A valine on one helix of the target, a response regulator receiver domain-containing protein from Salinimicrobium, sits where two helices of a 71-residue minibinder meet. Leucines extend this nonpolar patch, and lysines and arginines line its rim. The structures described here are computed, and every effect on binding comes from calculation rather than experiment.

Target sequence: MFVSNDAQSLEILVVDDDKVVTLLHKNLLRNSGLNWPPVICENGLEAFKYIEKNDGDRKHFLIFLDLNMPVLNGWKFLKKLKKLELLSRVNVVIVTSSINQKDYLKAQKYESVLYYCKKPMRLECIEKIMDHEVLKPFFTDVTAQ

Starting binder, the first reference: QLPSYVATYQEQKEYYLSSPRLRRLFRQFEREFWELMAEEARKPGQGDLYAEYYERAYLPDLALDDEDDQQ

The first mutant, Y5M, replaces a helix 1 tyrosine that rests on that valine, target Val20. The modelled interaction gets stronger, and the mutant becomes the reference. Met5 keeps the contact, while binder Tyr16 gains target Leu28 and binder Phe29 leaves Val20. A flexible nonpolar chain may fit against the valine more easily than a ring.

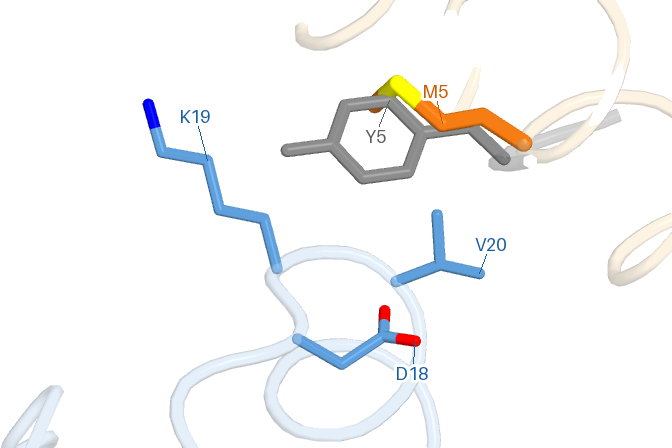
Y5M, with the old side chain in gray, the new one in orange, and target Asp18, Lys19 and Val20 in blue. Dashes in these pictures mark polar contacts in a single prediction; only those that persist from model to model count as bonds in the text.

M5W+Q28W puts tryptophans in place of Met5, on target Val20, and helix 2 Gln28, against target Arg30. The modelled interaction becomes far weaker. No reliable pose emerges, so there are no new contacts to read. Excess bulk is a plausible cause, at either position or both.

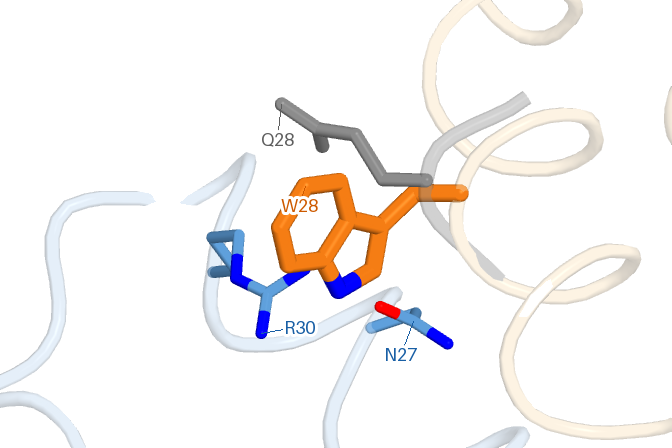
Q28W, shown with target Asn27 and Arg30.

P44R changes a helix 2 proline that has no consistent contact with the target. The modelled interaction is about the same, so the reference stays. Arg44 finds no lasting partner on the target either.

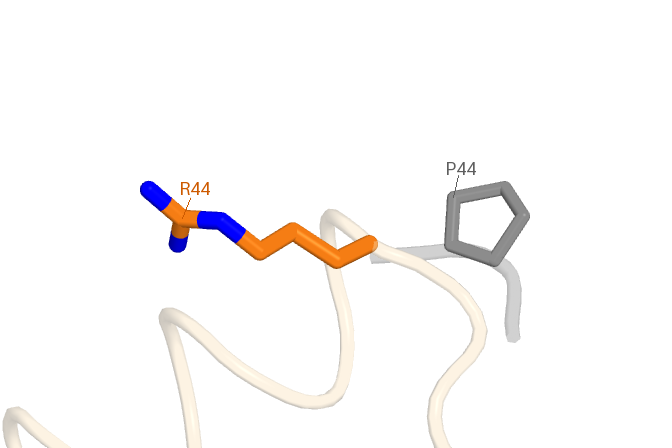
P44R, with the old binder laid onto the new pose and no target residue near enough to draw.

In L25R, the residue replaced is a helix 2 leucine that lies against target Asn27 and Arg30 and makes a backbone hydrogen bond to the asparagine. The result is a weaker modelled interaction. Arg25 sits beside target Arg30, the pose shifts, and binder Tyr15 loses its hold on target Arg122 and Leu123. Repulsion between the neighbouring arginines probably displaces the binder.

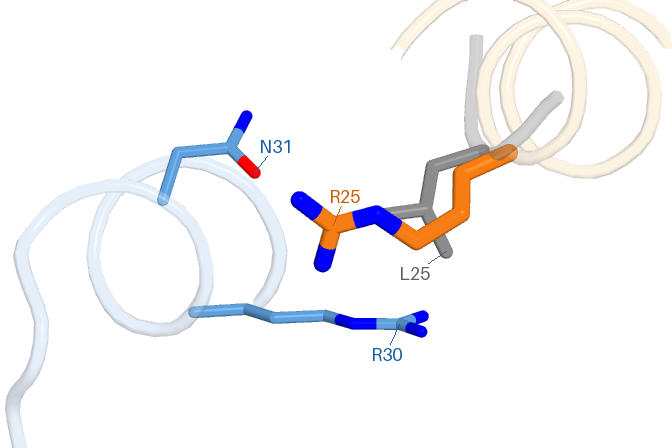
L25R near target Arg30 and Asn31, with the old binder laid onto the new pose.

E32F exchanges a helix 2 glutamate that touches target Leu23 and forms salt bridges with target Lys26 and Arg30. The modelled interaction weakens. Phe32 still reaches Leu23, but both bridges are gone, and binder Leu25 and Gln28 move from target Arg30 to Asn31. Nonpolar contact apparently cannot make up for charge pairing at this basic rim.

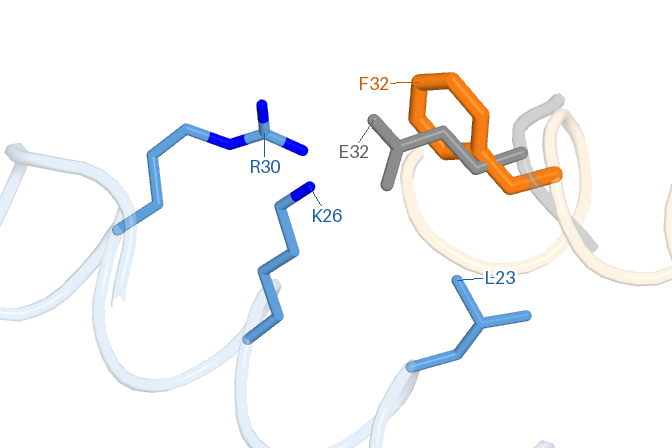
E32F beside target Leu23, Lys26 and Arg30.

T8Y+E32Y alters the same bridging glutamate along with helix 1 Thr8, which touches target Val20. Here the modelled interaction is much weaker, and the binder cannot be placed with confidence. Losing the acid probably contributes, and a ring at position 8 may crowd the interface, but the two effects cannot be separated.

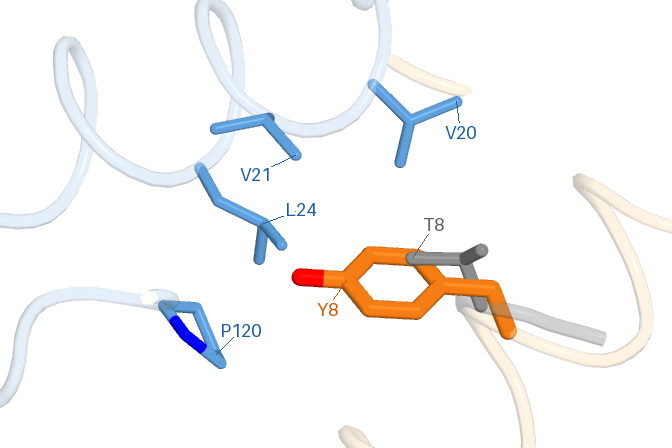
T8Y with target Val20, Val21, Leu24 and Pro120, the mutant laid onto the earlier design's pose.

E30R+P44R changes binder Glu30 and Pro44 in helix 2, neither in steady contact with the target. The modelled interaction strengthens, and both mutations enter the reference. Neither arginine engages the target, and binder Tyr16 loses target Leu28, so the contacts do not explain the gain. Since P44R alone was neutral, E30R seems responsible, by itself or in combination with it.

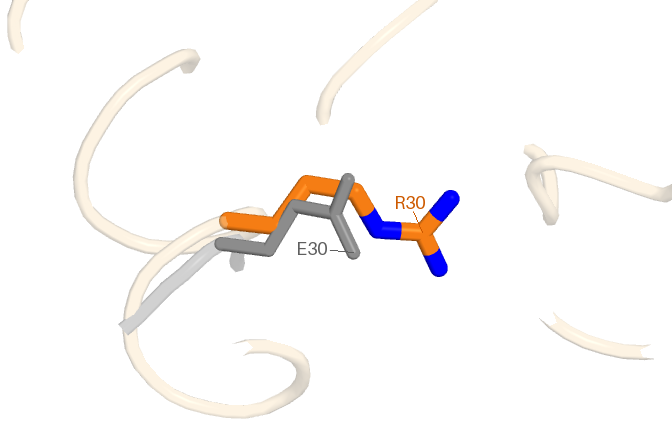
The binder's E30R mutation, with no target residue close enough to draw.

L22V shortens a helix 2 leucine that leans on Leu123 of the target. This weakens the modelled interaction. Val22 still touches Leu123 and binder Arg21 gains a salt bridge to target Glu127, but binder Gln28 loses its hydrogen bond to target Arg30. Valine may fill the space less well, and it is generally less suited to a helix than leucine.

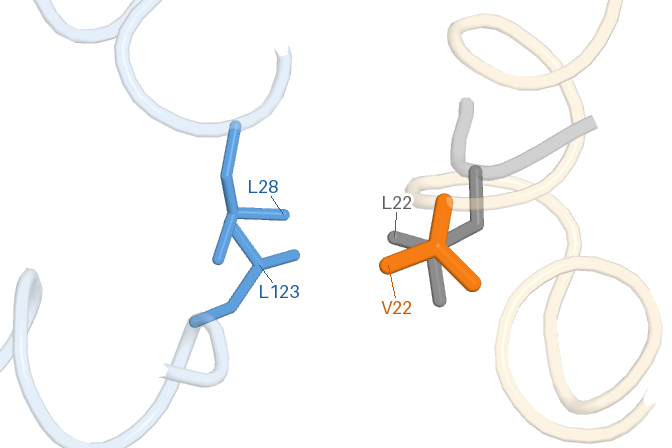
L22V with target Leu28 and Leu123.

A57Y enlarges a helix 3 alanine that has no regular target contact. A stronger modelled interaction follows, making this mutant the reference. Tyr57 also stays off the target, and the unchanged contacts offer no explanation. An effect on the binder's own fold is possible.

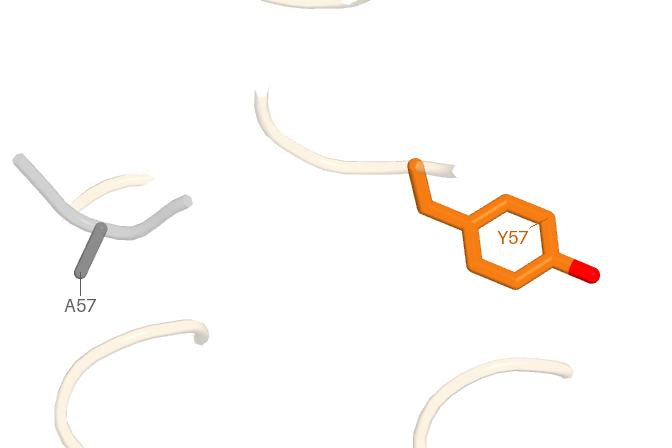
A57Y, with the old binder laid onto the new pose and no target residue within drawing range.

M5R puts a charged residue in place of the methionine on target Val20. The modelled interaction gets weaker. Arg5 keeps that contact and adds a salt bridge to target Asp18, yet binder Thr8, Gln12 and Tyr16 lose contacts with target Val20, Arg122 and Leu24, respectively. The new bridge seems to come at the expense of how helix 1 sits.

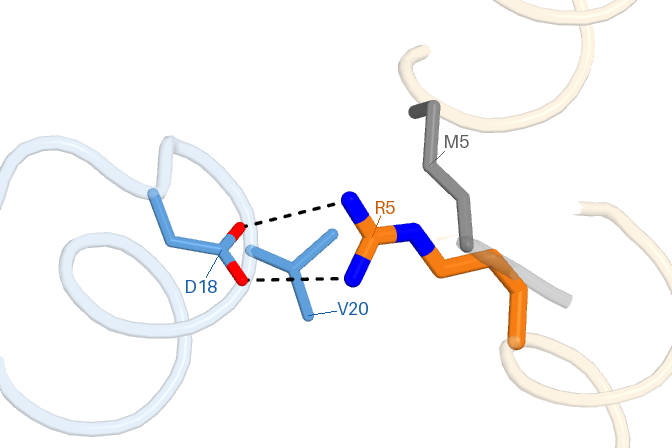
M5R next to target Asp18 and Val20.

L36H replaces a helix 2 leucine lying across target Lys19 and Val20. The modelled interaction weakens sharply. His36 retains only Lys19, and the salt bridges from binder Glu32 to target Lys26 and from binder Glu40 to Lys19 disappear. Leucine probably both covers the valine and keeps the nearby acids in position.

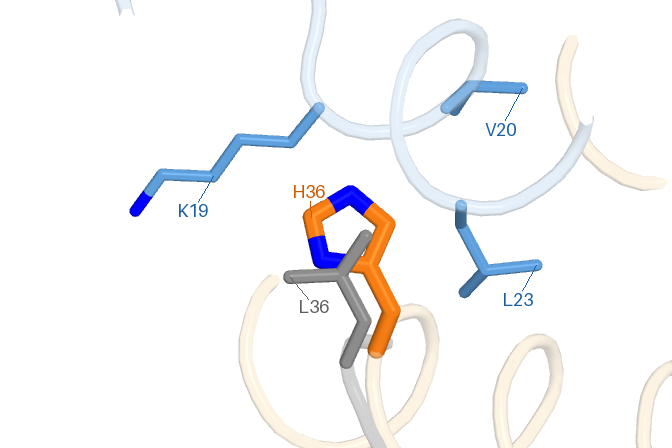
L36H with target Lys19, Val20 and Leu23.

F29L swaps out the helix 2 ring that meets target Leu23, Leu24 and Asn27. Little changes in the strength of the modelled interaction, and Phe29 is kept. Leu29 reaches the same residues, which suggests that an aromatic ring is not required, although binder Glu32 loses its bridge to target Lys26.

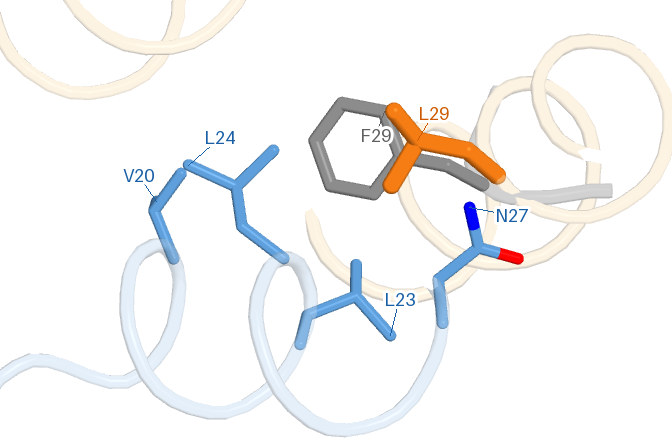
F29L among target Val20, Leu23, Leu24 and Asn27.

F33K substitutes lysine for another helix 2 phenylalanine, this one against target Val20. The modelled interaction is far weaker. Lys33 still touches the valine, but binder Leu25 and Gln28 no longer nestle against target Arg30. A charged, flexible chain is likely a poor replacement for a broad nonpolar face.

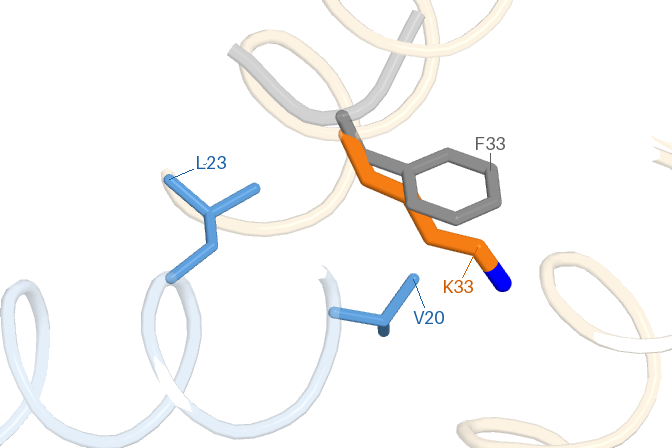
F33K beside target Val20 and Leu23.

R24M+F33V changes that same ring on target Val20 together with binder Arg24, which has no steady target partner. Again the modelled interaction gets much weaker. Met24 stays clear of the target and Val33 keeps the valine contact, while binder Leu25 and Gln28 lose the same packing as with F33K. The resemblance suggests that position 33 needs size as well as nonpolar character, though R24M may share the blame.

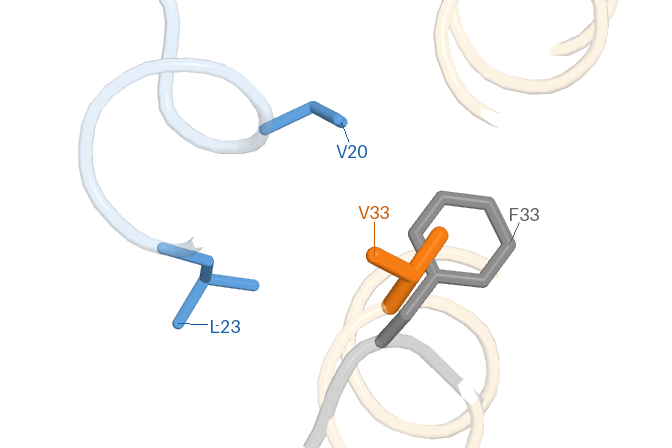
F33V beside target Val20 and Leu23.

E55A removes a helix 3 acid with no persistent target contact. The modelled interaction holds roughly level, and the mutation is not carried forward. Ala55 also lies outside the interface, so this charge appears to matter little.

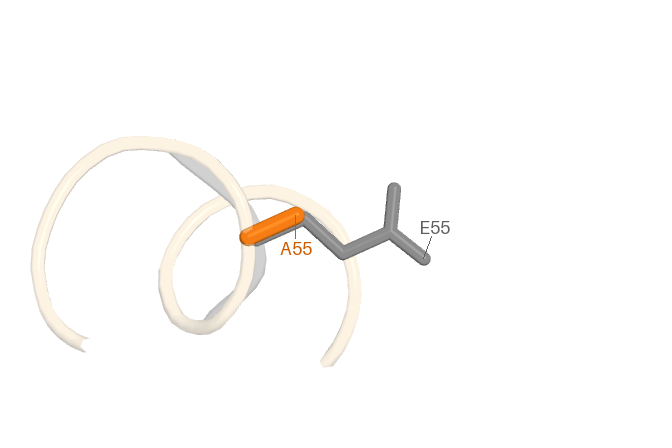
E55A, with no target residue near enough to show.

Y57F takes the hydroxyl off binder Tyr57, also away from the target. With the modelled interaction essentially unchanged, the reference keeps tyrosine. Phe57 makes no steady contact either, so the earlier gain over alanine probably owes more to the ring than to its hydroxyl.

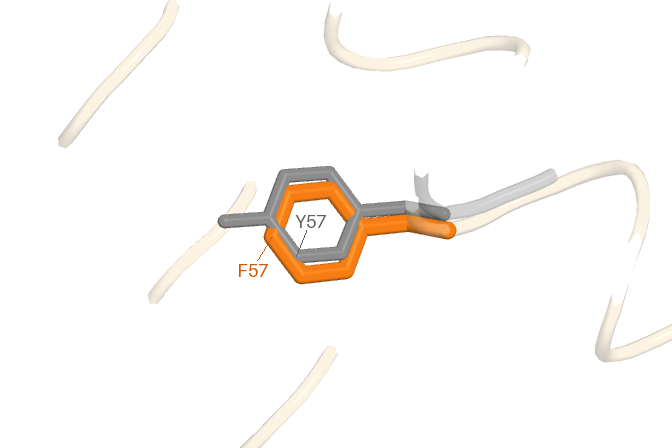
Y57F, with no target residue close enough to appear.

T8V replaces the threonine on target Val20 with a nonpolar residue of similar shape. The modelled interaction is about as strong as before, and Thr8 stays. Val8 makes the same contact, suggesting that a compact shape matters more here than the hydroxyl.

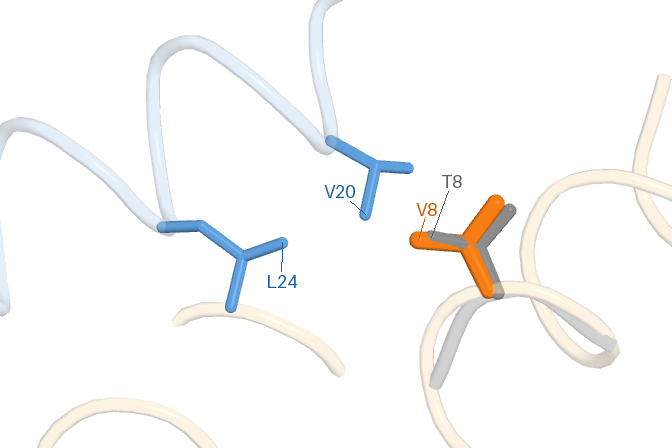
T8V with target Val20 and Leu24.

The best design of the series carries Y5M+E30R+P44R+A57Y, and its modelled interaction is far stronger than that of the start, with a confidently predicted interface.

Final sequence: QLPSMVATYQEQKEYYLSSPRLRRLFRQFRREFWELMAEEARKRGQGDLYAEYYERYYLPDLALDDEDDQQ

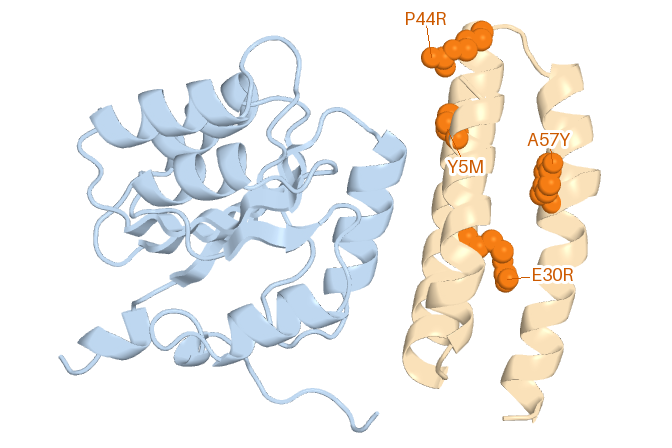
The whole final complex, with the target in pale blue, the binder in pale orange and side chains that differ from the start as orange spheres.

The predictions favor a binder that surrounds target Val20 with well-fitted, mostly nonpolar side chains: methionine at 5, a compact threonine or valine at 8, phenylalanine at 33 and leucine at 36. Either phenylalanine or leucine at 29 covers target Leu23 and Leu24, and leucine at 22 is preferred to valine against target Leu123. Binder Gln12, Tyr15 and Tyr16 add contacts from helix 1, though no mutant tests them.

Along the basic rim, the favored design pairs binder Glu32 with target Lys26 and the untested binder Glu40 with target Lys19, and sets uncharged Leu25 and Gln28 against target Arg30. Away from the interface, the predictions favor binder Arg30, tried only alongside Arg44, and an aromatic ring at 57, for reasons the contacts do not reveal. They disfavor positive charge at 5, 25 or 33, histidine at 36 and an aromatic in place of Glu32. Large rings at 8 or 28, tryptophan at 5 and valine at 33 also look risky, although that evidence comes only from double mutants.